# Shaping a minibinder for a Gordonia chromate resistance protein

The starting design was a 93-residue minibinder set against a largely helical face of a chromate resistance protein from Gordonia. All structures and mutation effects described here were computed rather than measured.

Target sequence: MTEAWVMLVYRVPREPSTPRIAIWRKLRRYGAYQLTDGVVLLPASPRTREQLEWVAEDAVSAGGSGEVWEAAPTNPAELERIRTELQEARGAEYAEIVAEAQHVAEHADPAKQLGALRRRFREITRRDHFPTESRETARQALRTLADQVVEAEPARPS

Starting binder: GIDFSDEERLEKAAKQLLKKMEIDVGEAFETTRSPDSITAAFRSTDGLGVSLVKIDKETVKVFEGSPVLPPEQYRQPFELSADQFEKEYVLAQ

Co-folded model of the target and the binder:
Amino acid sequence: MTEAWVMLVYRVPREPSTPRIAIWRKLRRYGAYQLTDGVVLLPASPRTREQLEWVAEDAVSAGGSGEVWEAAPTNPAELERIRTELQEARGAEYAEIVAEAQHVAEHADPAKQLGALRRRFREITRRDHFPTESRETARQALRTLADQVVEAEPARPS
Amino acid sequence: GIDFSDEERLEKAAKQLLKKMEIDVGEAFETTRSPDSITAAFRSTDGLGVSLVKIDKETVKVFEGSPVLPPEQYRQPFELSADQFEKEYVLAQ
Repeated sequence: MTEAWVMLVYRVPREPSTPRIAIWRKLRRYGAYQLTDGVVLLPASPRTREQLEWVAEDAVSAGGSGEVWEAAPTNPAELERIRTELQEARGAEYAEIVAEAQHVAEHADPAKQLGALRRRFREITRRDHFPTESRETARQALRTLADQVVEAEPARPS
Repeated sequence: GIDFSDEERLEKAAKQLLKKMEIDVGEAFETTRSPDSITAAFRSTDGLGVSLVKIDKETVKVFEGSPVLPPEQYRQPFELSADQFEKEYVLAQ
């Protein structure tokens, strides 16, 4: 776990919306913390630096600007706040998986819904920079659901 | 400006915005309108997500959630100005 962050400072023209949407989607997928408009943070690593460099290139290609810096909040309370907000964001996403797993038995195709929930879980874990117990809770809910789906399937000849 | 009485046109424009955001949805399943705003709700094609598109005189905001969450707990909106939404999604139809 690193104390350093990578920070992207970027601008994108207001029009057209497509490049701004594409950048928004990438930053959300990477689990970036938005400090303010045009300024986002990720924990520093070779992977996260590369991810923000790609977005900076996208911003430049769209006619804007993008710069990647290494930085850290000077106030330890702000560092803890950022970590907590990222953890809460992932925790809310895991809680949705747990809640949806409880309703899968009512779905016309429970095995298909289990597959969709597993893909969503994997995507969340890839952007979960500060894991908490909520990840384990969701993983266990999916394991329990997987057992229920297997037990409910009728036997089939080969 | 945006014609908030033309519900079907705004729903189609909202669906096109979601398509640009790579959020695959069906038709709007619920739409709430006032004289100067509209909120259209869409269910994802996999049944696990709900998107709200809130359009008013100044902004368009996209909220994401699921059928198991109350709408006030939906997450992080994407936002653009109403003028841009009208130009790129409403008038481009």

Binder Met21 and Phe78 lay against target Ile21 and Trp24, a hydrophobic patch flanked by arginines. Nearby, Gln84, Lys87, Glu88 and Tyr89 of the binder's second helix met the target stretch from Arg14 to Ser17. Binder Leu48 reached from a loop to target Glu100, Ala116, Leu117 and Arg120. Each step mutated the parent, meaning the best binder so far.

## 1. Lys20Leu + Pro77Met

Lys20, in the first helix, rested on target Thr18 and Ile21, while Pro77, in the fifth strand, only grazed target Trp24. With both mutations, the target was predicted to be held more tightly, and the pair was kept.

Leu20 stayed on target Ile21 and added a backbone hydrogen bond to Arg25. Met77 lay against target Trp24 and Arg28 and made a backbone hydrogen bond to Trp24. Fuller coverage of the hydrophobic patch probably helped, though neither mutation was tested alone.

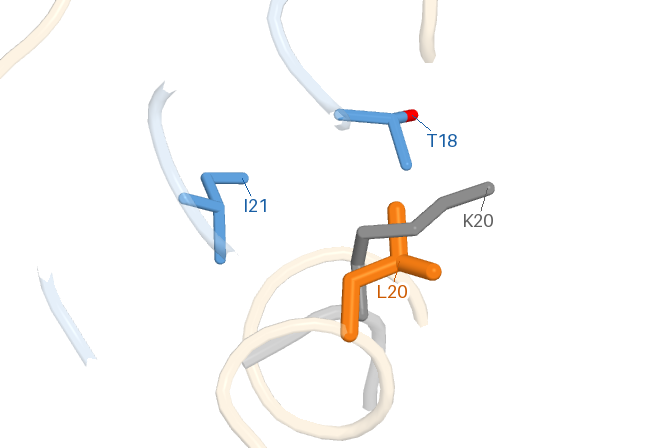
Lys20Leu, with the old side chain gray, the new one orange, and target Thr18 and Ile21 blue. The close-ups each come from a single predicted structure, whose polar contacts are dashed; the text counts only contacts that most of the models share.

## 2. Glu8Lys + Ile23Phe + Val68Tyr + Tyr74Phe

Only the loop residue Val68 had steady contacts, with target Ala99, Glu100 and His103. When the four mutations were introduced, the modelled complex was tighter, and this became the parent.

Tyr68 lay against target Glu100 and His103, and Phe23 reached target Trp24 from its loop. Lys8 and Phe74 made no lasting contact, so the rings at 23 and 68 seemed the likelier contributors.

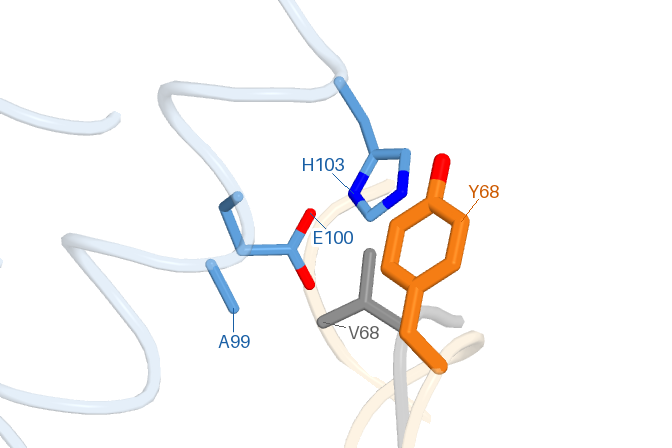
Val68Tyr beside target Ala99, Glu100 and His103.

## 3. Met21Trp + Glu22Leu + Phe78Gln + Glu79Val

Met21 and Phe78 covered the hydrophobic patch, Glu22 formed a salt bridge with target Arg25, and Glu79 had a backbone hydrogen bond to target Arg20. By prediction, these mutations made a far looser binder, and they were dropped.

The variant could not be placed reliably. Crowding at 21, a lost salt bridge and a polar amide replacing the ring at 78 were all plausible causes.

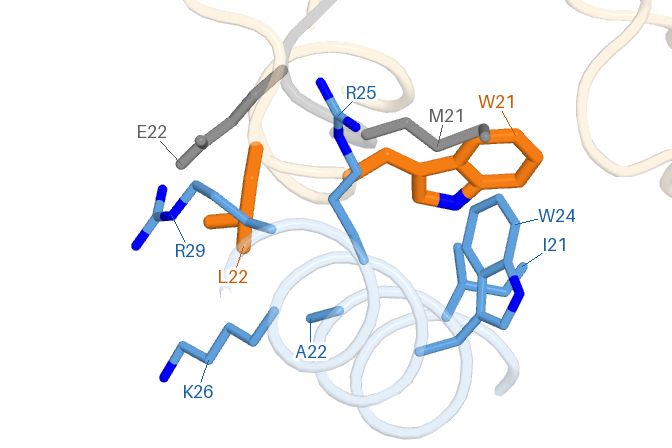
Met21Trp + Glu22Leu near target Ile21, Trp24 and Arg25.

## 4. Leu20Lys + Phe78Tyr + Gln84His + Glu88Ile

Leu20 and Phe78 both touched target Ile21. Gln84 hydrogen-bonded to target Arg14 and Arg20, and Glu88 to target Ser17. In the model, the variant looked like a much worse binder than the parent.

No dependable arrangement emerged. Lys20 had been tolerated at the start, which cast suspicion on the other three; isoleucine, for instance, cannot reproduce glutamate's side-chain hydrogen bonds.

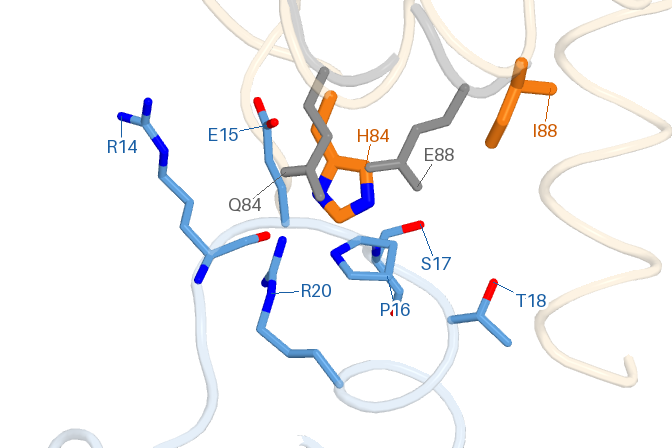
Gln84His + Glu88Ile laid onto the parent's pose, near target Arg14, Ser17 and Arg20.

## 5. Phe23Tyr + Asp46Gln + Met77Trp + Phe78Leu

Phe23, Met77 and Phe78 surrounded target Trp24, while the loop residue Asp46 paired with target Arg120. With these mutations, the target was expected to be held far more weakly.

Tyr23 hydrogen-bonded to target Arg28 and Trp77 still covered target Trp24, but Leu78 reached only target Ile21. The salt bridge at 46 vanished, and binder Leu48 lost target Ala116 and Arg120. Thinner packing in both regions probably outweighed the new bond.

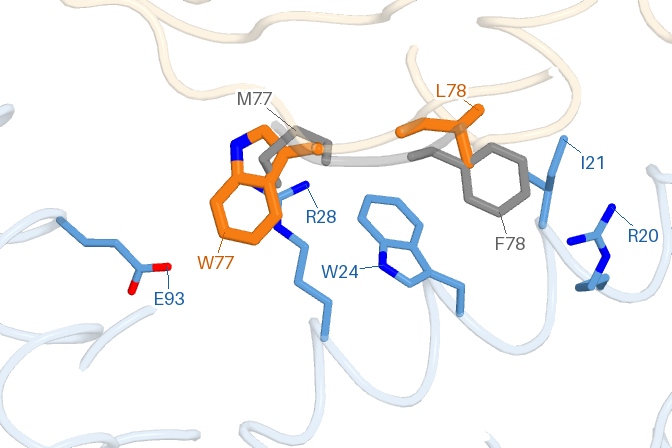
Met77Trp + Phe78Leu with target Arg20, Ile21, Trp24 and Arg28.

## 6. Glu22Arg + Leu69Ile + Leu80Lys + Glu88Leu

Glu22 paired with target Arg25 and Glu88 bonded to target Ser17, whereas Leu69 and Leu80 merely brushed the target. Once these were mutated, the predicted complex was much weaker.

Its geometry was uncertain. Arg22 and Lys80 would bring positive charge toward the target's arginines, and Leu88 would give up hydrogen bonds; either effect might have mattered.

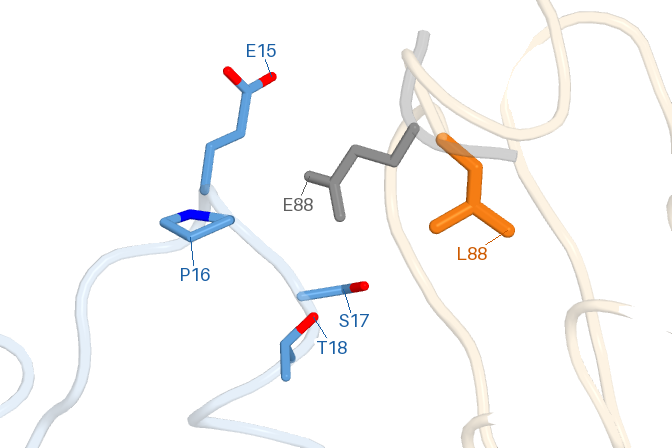
Glu88Leu overlaid on the parent's pose, beside target Pro16 and Ser17.

## 7. Tyr68Val + Gln84Asp + Glu88Asp

Tyr68 leaned on target Glu100 and His103, while Gln84 and Glu88 held the stretch around target Ser17. This combination was computed to make a looser binder than the parent.

The binder settled differently, with its Val68 against target Arg49, Val68, Trp69 and Glu70. Neither aspartate made steady contact, suggesting that shorter side chains anchored the second helix less well.

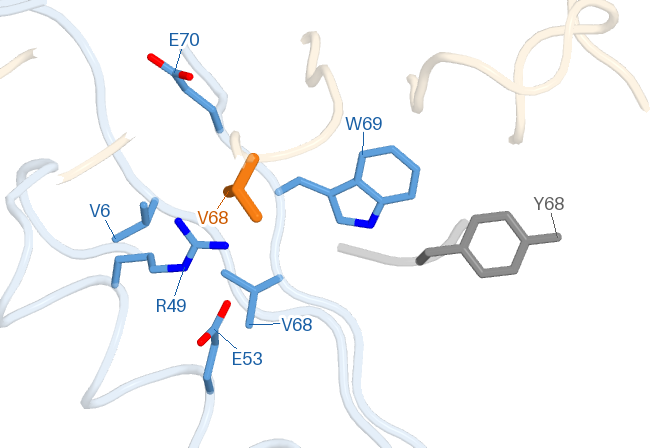
Tyr68Val with the parent laid onto the new pose, near target Arg49, Val68, Trp69 and Glu70.

## 8. Asp46Ile + Pro67Asn

Asp46 had a salt bridge to target Arg120 and a backbone hydrogen bond to Gln113; Pro67, in another loop, skimmed target Glu100. The modelled variant looked like a worse binder.

Ile46 hardly reached target Arg120, Asn67 made no steady contact, and binder Leu48 lost target Ala116, Leu117 and Arg120. The aspartate may have helped hold its loop in place.

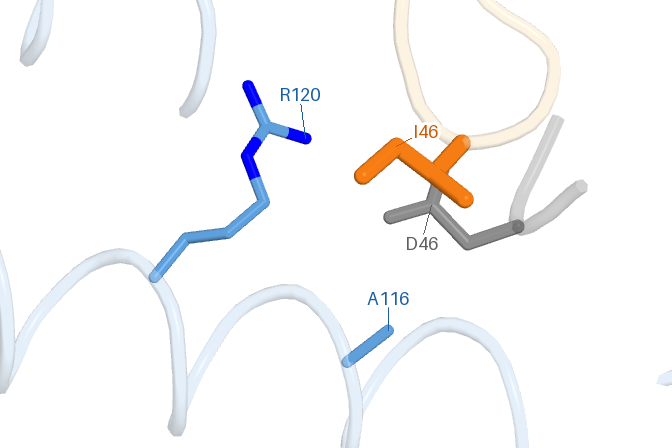
Asp46Ile beside target Ala116 and Arg120.

## 9. Leu17Val + Glu79Ala + Lys87Arg + Glu88Leu

Leu17, in the first helix, grazed target Ile21. Glu79, Lys87 and Glu88 made polar contacts with target Arg20, Glu15 and Ser17, respectively. With all four replaced, the predicted hold on the target was far weaker.

No convincing placement was found. Glu88Leu, shared with step 6, was a natural suspect because it removed hydrogen-bond acceptors, but it was not isolated.

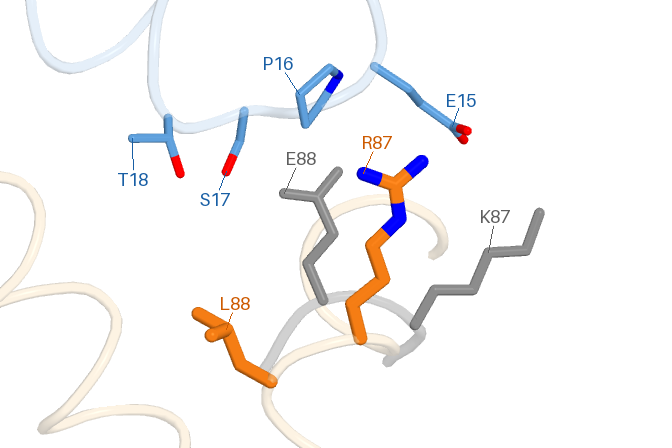
Lys87Arg + Glu88Leu superposed on the parent's pose, near target Glu15 through Thr18.

## 10. Phe23Tyr + Phe78Leu + Glu79His + Gln84Glu

Both phenylalanines touched target Trp24, Glu79 bonded to target Arg20, and Gln84 sat against target Glu15 while bonding to Arg14 and Arg20. When the mutations were introduced, the computed complex was far weaker.

Its contacts could not be trusted. Leu78 may again have covered too little, and Glu84 would place a negative charge beside target Glu15 while removing a hydrogen-bond donor.

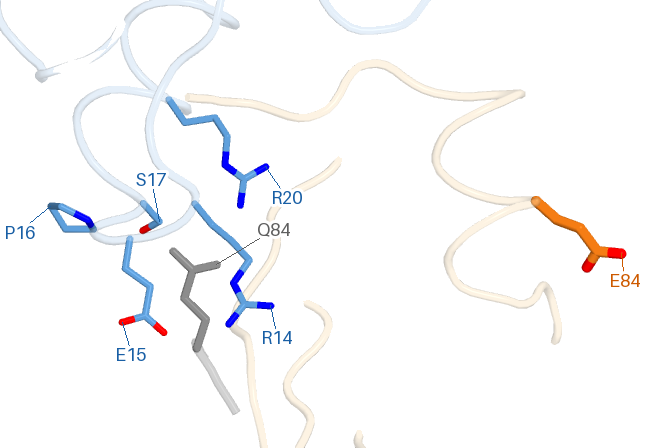
Gln84Glu laid onto the parent's pose, among target Arg14, Glu15 and Arg20.

## 11. Leu48Arg + Met77Trp + Gln84Trp + Lys87Arg

Leu48 nestled among target Glu100, Ala116, Leu117 and Arg120. Met77 covered target Trp24, and Gln84 and Lys87 met target Glu15. The mutations were predicted to make a much looser binder, leaving the step 2 design as parent.

No clear binding mode appeared. Possible causes included positive charge beside target Arg120 and a bulky ring disrupting the hydrogen bonds at 84.

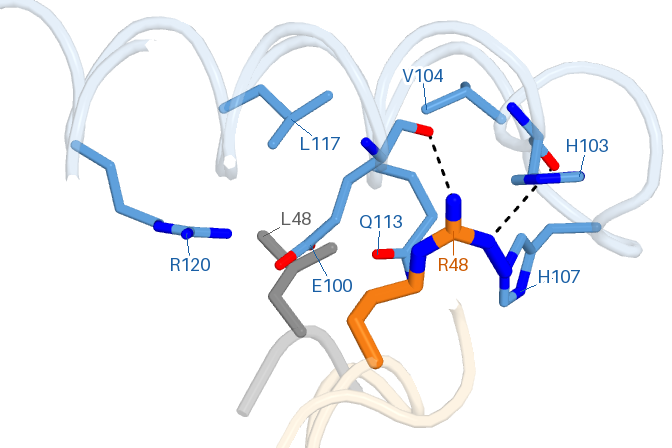
Leu48Arg with target Glu100, His103, Leu117 and Arg120.

## 12. Ala40Leu + Gln76Gly + Ala92Pro

Ala40 in the second strand, Gln76 in the fifth and Ala92 near the C-terminus all lacked steady target contacts. The variant looked like a better binder in the prediction and became the parent.

The new residues also stayed off the target, and the only added contact was between binder Asp46 and target Ala116. The contacts did little to explain this result.

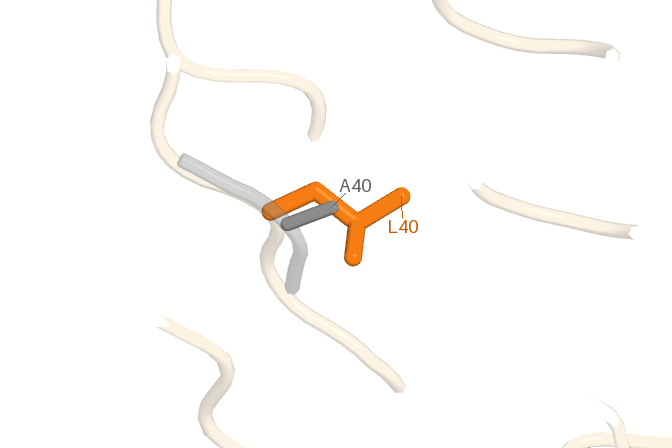
Ala40Leu, with no target residue near enough to draw.

## 13. Met21Gln + Phe78Val

Met21 touched target Trp24, and Phe78 spanned target Arg20, Ile21 and Trp24. With this pair of mutations, the target was expected to be held much more weakly.

The binder shifted. Gln21 still met target Trp24, but Val78 kept only target Ile21, and binder Phe23 lost target Trp24 and Arg28. This suggested that the hydrophobic residues supported one another as a cluster.

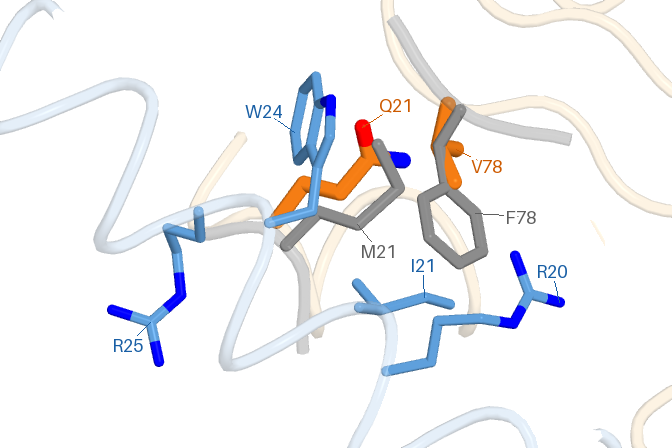
Met21Gln + Phe78Val with target Arg20, Ile21, Trp24 and Arg25.

## 14. Gly47Tyr + Leu48Gln

Gly47 had no steady contact, while its loop neighbor Leu48 lay against target Glu100, Ala116, Leu117 and Arg120. When both were mutated, the modelled complex was about as tight as before, and the parent was retained.

Tyr47 touched target Glu100 and hydrogen-bonded to Arg120, and Gln48 met target Glu100 and His107. These gains apparently offset the loss of the leucine's packing and binder Asp46's salt bridge.

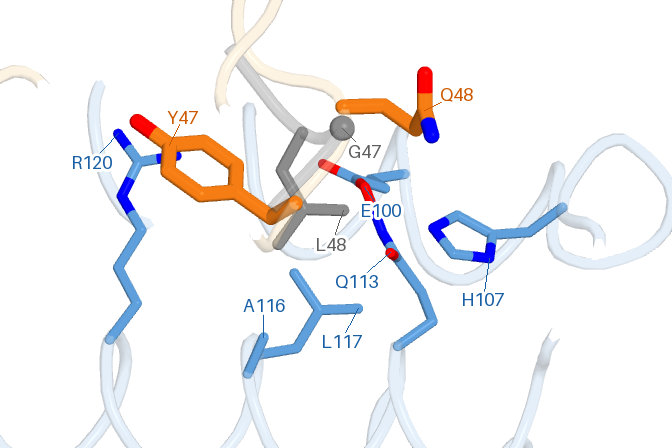
Gly47Tyr + Leu48Gln near target Glu100, His107 and Arg120.

## 15. Phe23Ile + Ser51Ala + Gln84Asp + Glu88Asp

Phe23 rested on target Trp24 and Arg28, and Ser51, in the third strand, had no steady contact. Gln84 bonded to target Arg14 and Arg20, and Glu88 to target Ser17. The mutations gave a looser predicted binder.

Asp88 kept the bonds to target Ser17. Asp84 formed salt bridges with target Arg14 and Arg20 but sat near the like-charged Glu15. Ile23 lost contact, and binder Phe78 and Glu79 let go of target Arg20. Repulsion and lost packing may have outweighed the new bridges.

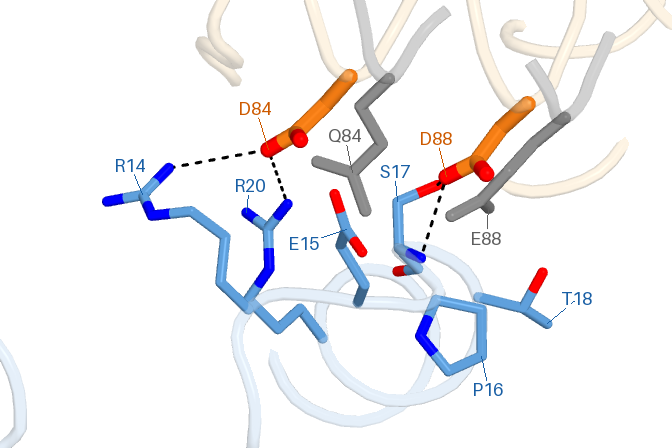
Gln84Asp + Glu88Asp with target Arg14, Glu15, Ser17 and Arg20.

## 16. Leu20Glu + Glu88Gln

Leu20 touched target Ile21, and Glu88 lay against target Pro16 while bonding to Ser17. As modelled, the variant looked like a far worse binder.

Glu20 added a hydrogen bond to target Thr18. Gln88 kept the bonds to target Ser17 but left Pro16, and binder Glu79 lost its bond to target Arg20. Such modest changes did not fully explain the drop. Target Ser17 begins a helix, where negative charge is generally favorable, so neutralizing position 88 may have mattered.

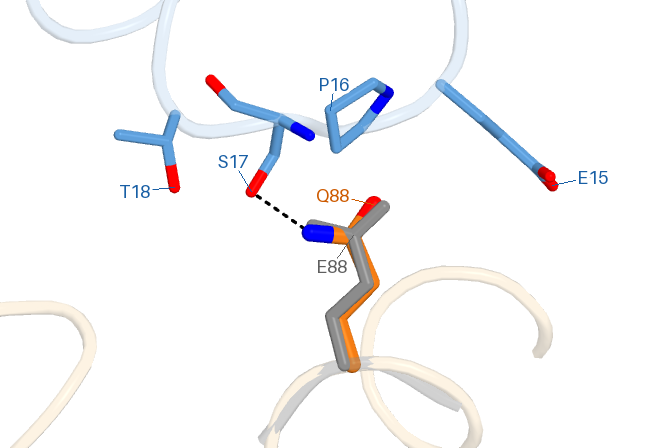
Glu88Gln beside target Glu15, Pro16, Ser17 and Thr18.

## What the target wanted

The best design came from step 12 and carried the mutations of steps 1, 2 and 12. It was predicted to bind far better than the start, with a confidently modelled interface.

Final binder: GIDFSDEKRLEKAAKQLLKLMEFDVGEAFETTRSPDSITLAFRSTDGLGVSLVKIDKETVKVFEGSPYLPPEQFRGMFELSADQFEKEYVLPQ

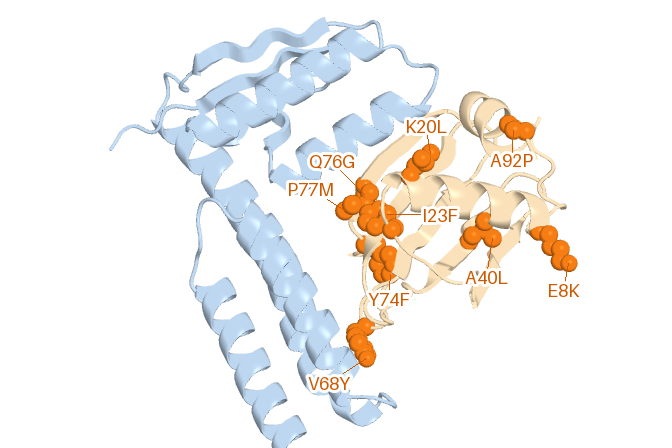
The final complex, with the target pale blue, the binder pale orange and side chains differing from the start as orange spheres.

The predictions favored a hydrophobic cluster of binder Leu20, Met21, Phe23, Met77 and Phe78 over target Ile21 and Trp24. Beside it, they favored an amide at binder position 84 for target Arg14 and Arg20, and glutamate at 88 for target Ser17. Binder Glu22, Asp46, Arg75 and Lys87 supplied opposite charges to target Arg25, Arg120, Glu96 and Glu15, respectively. Binder Leu48 and Tyr68 packed around target Glu100, although Tyr47 with Gln48 served about equally well.

The predictions argued against replacing binder Phe78, Gln84 or Glu88, and against adding positive charge near the target's arginines. Every variant lacking Phe78 or an acid at 88 fared far worse, though each carried other mutations too, so these preferences rested on recurring patterns rather than isolated tests.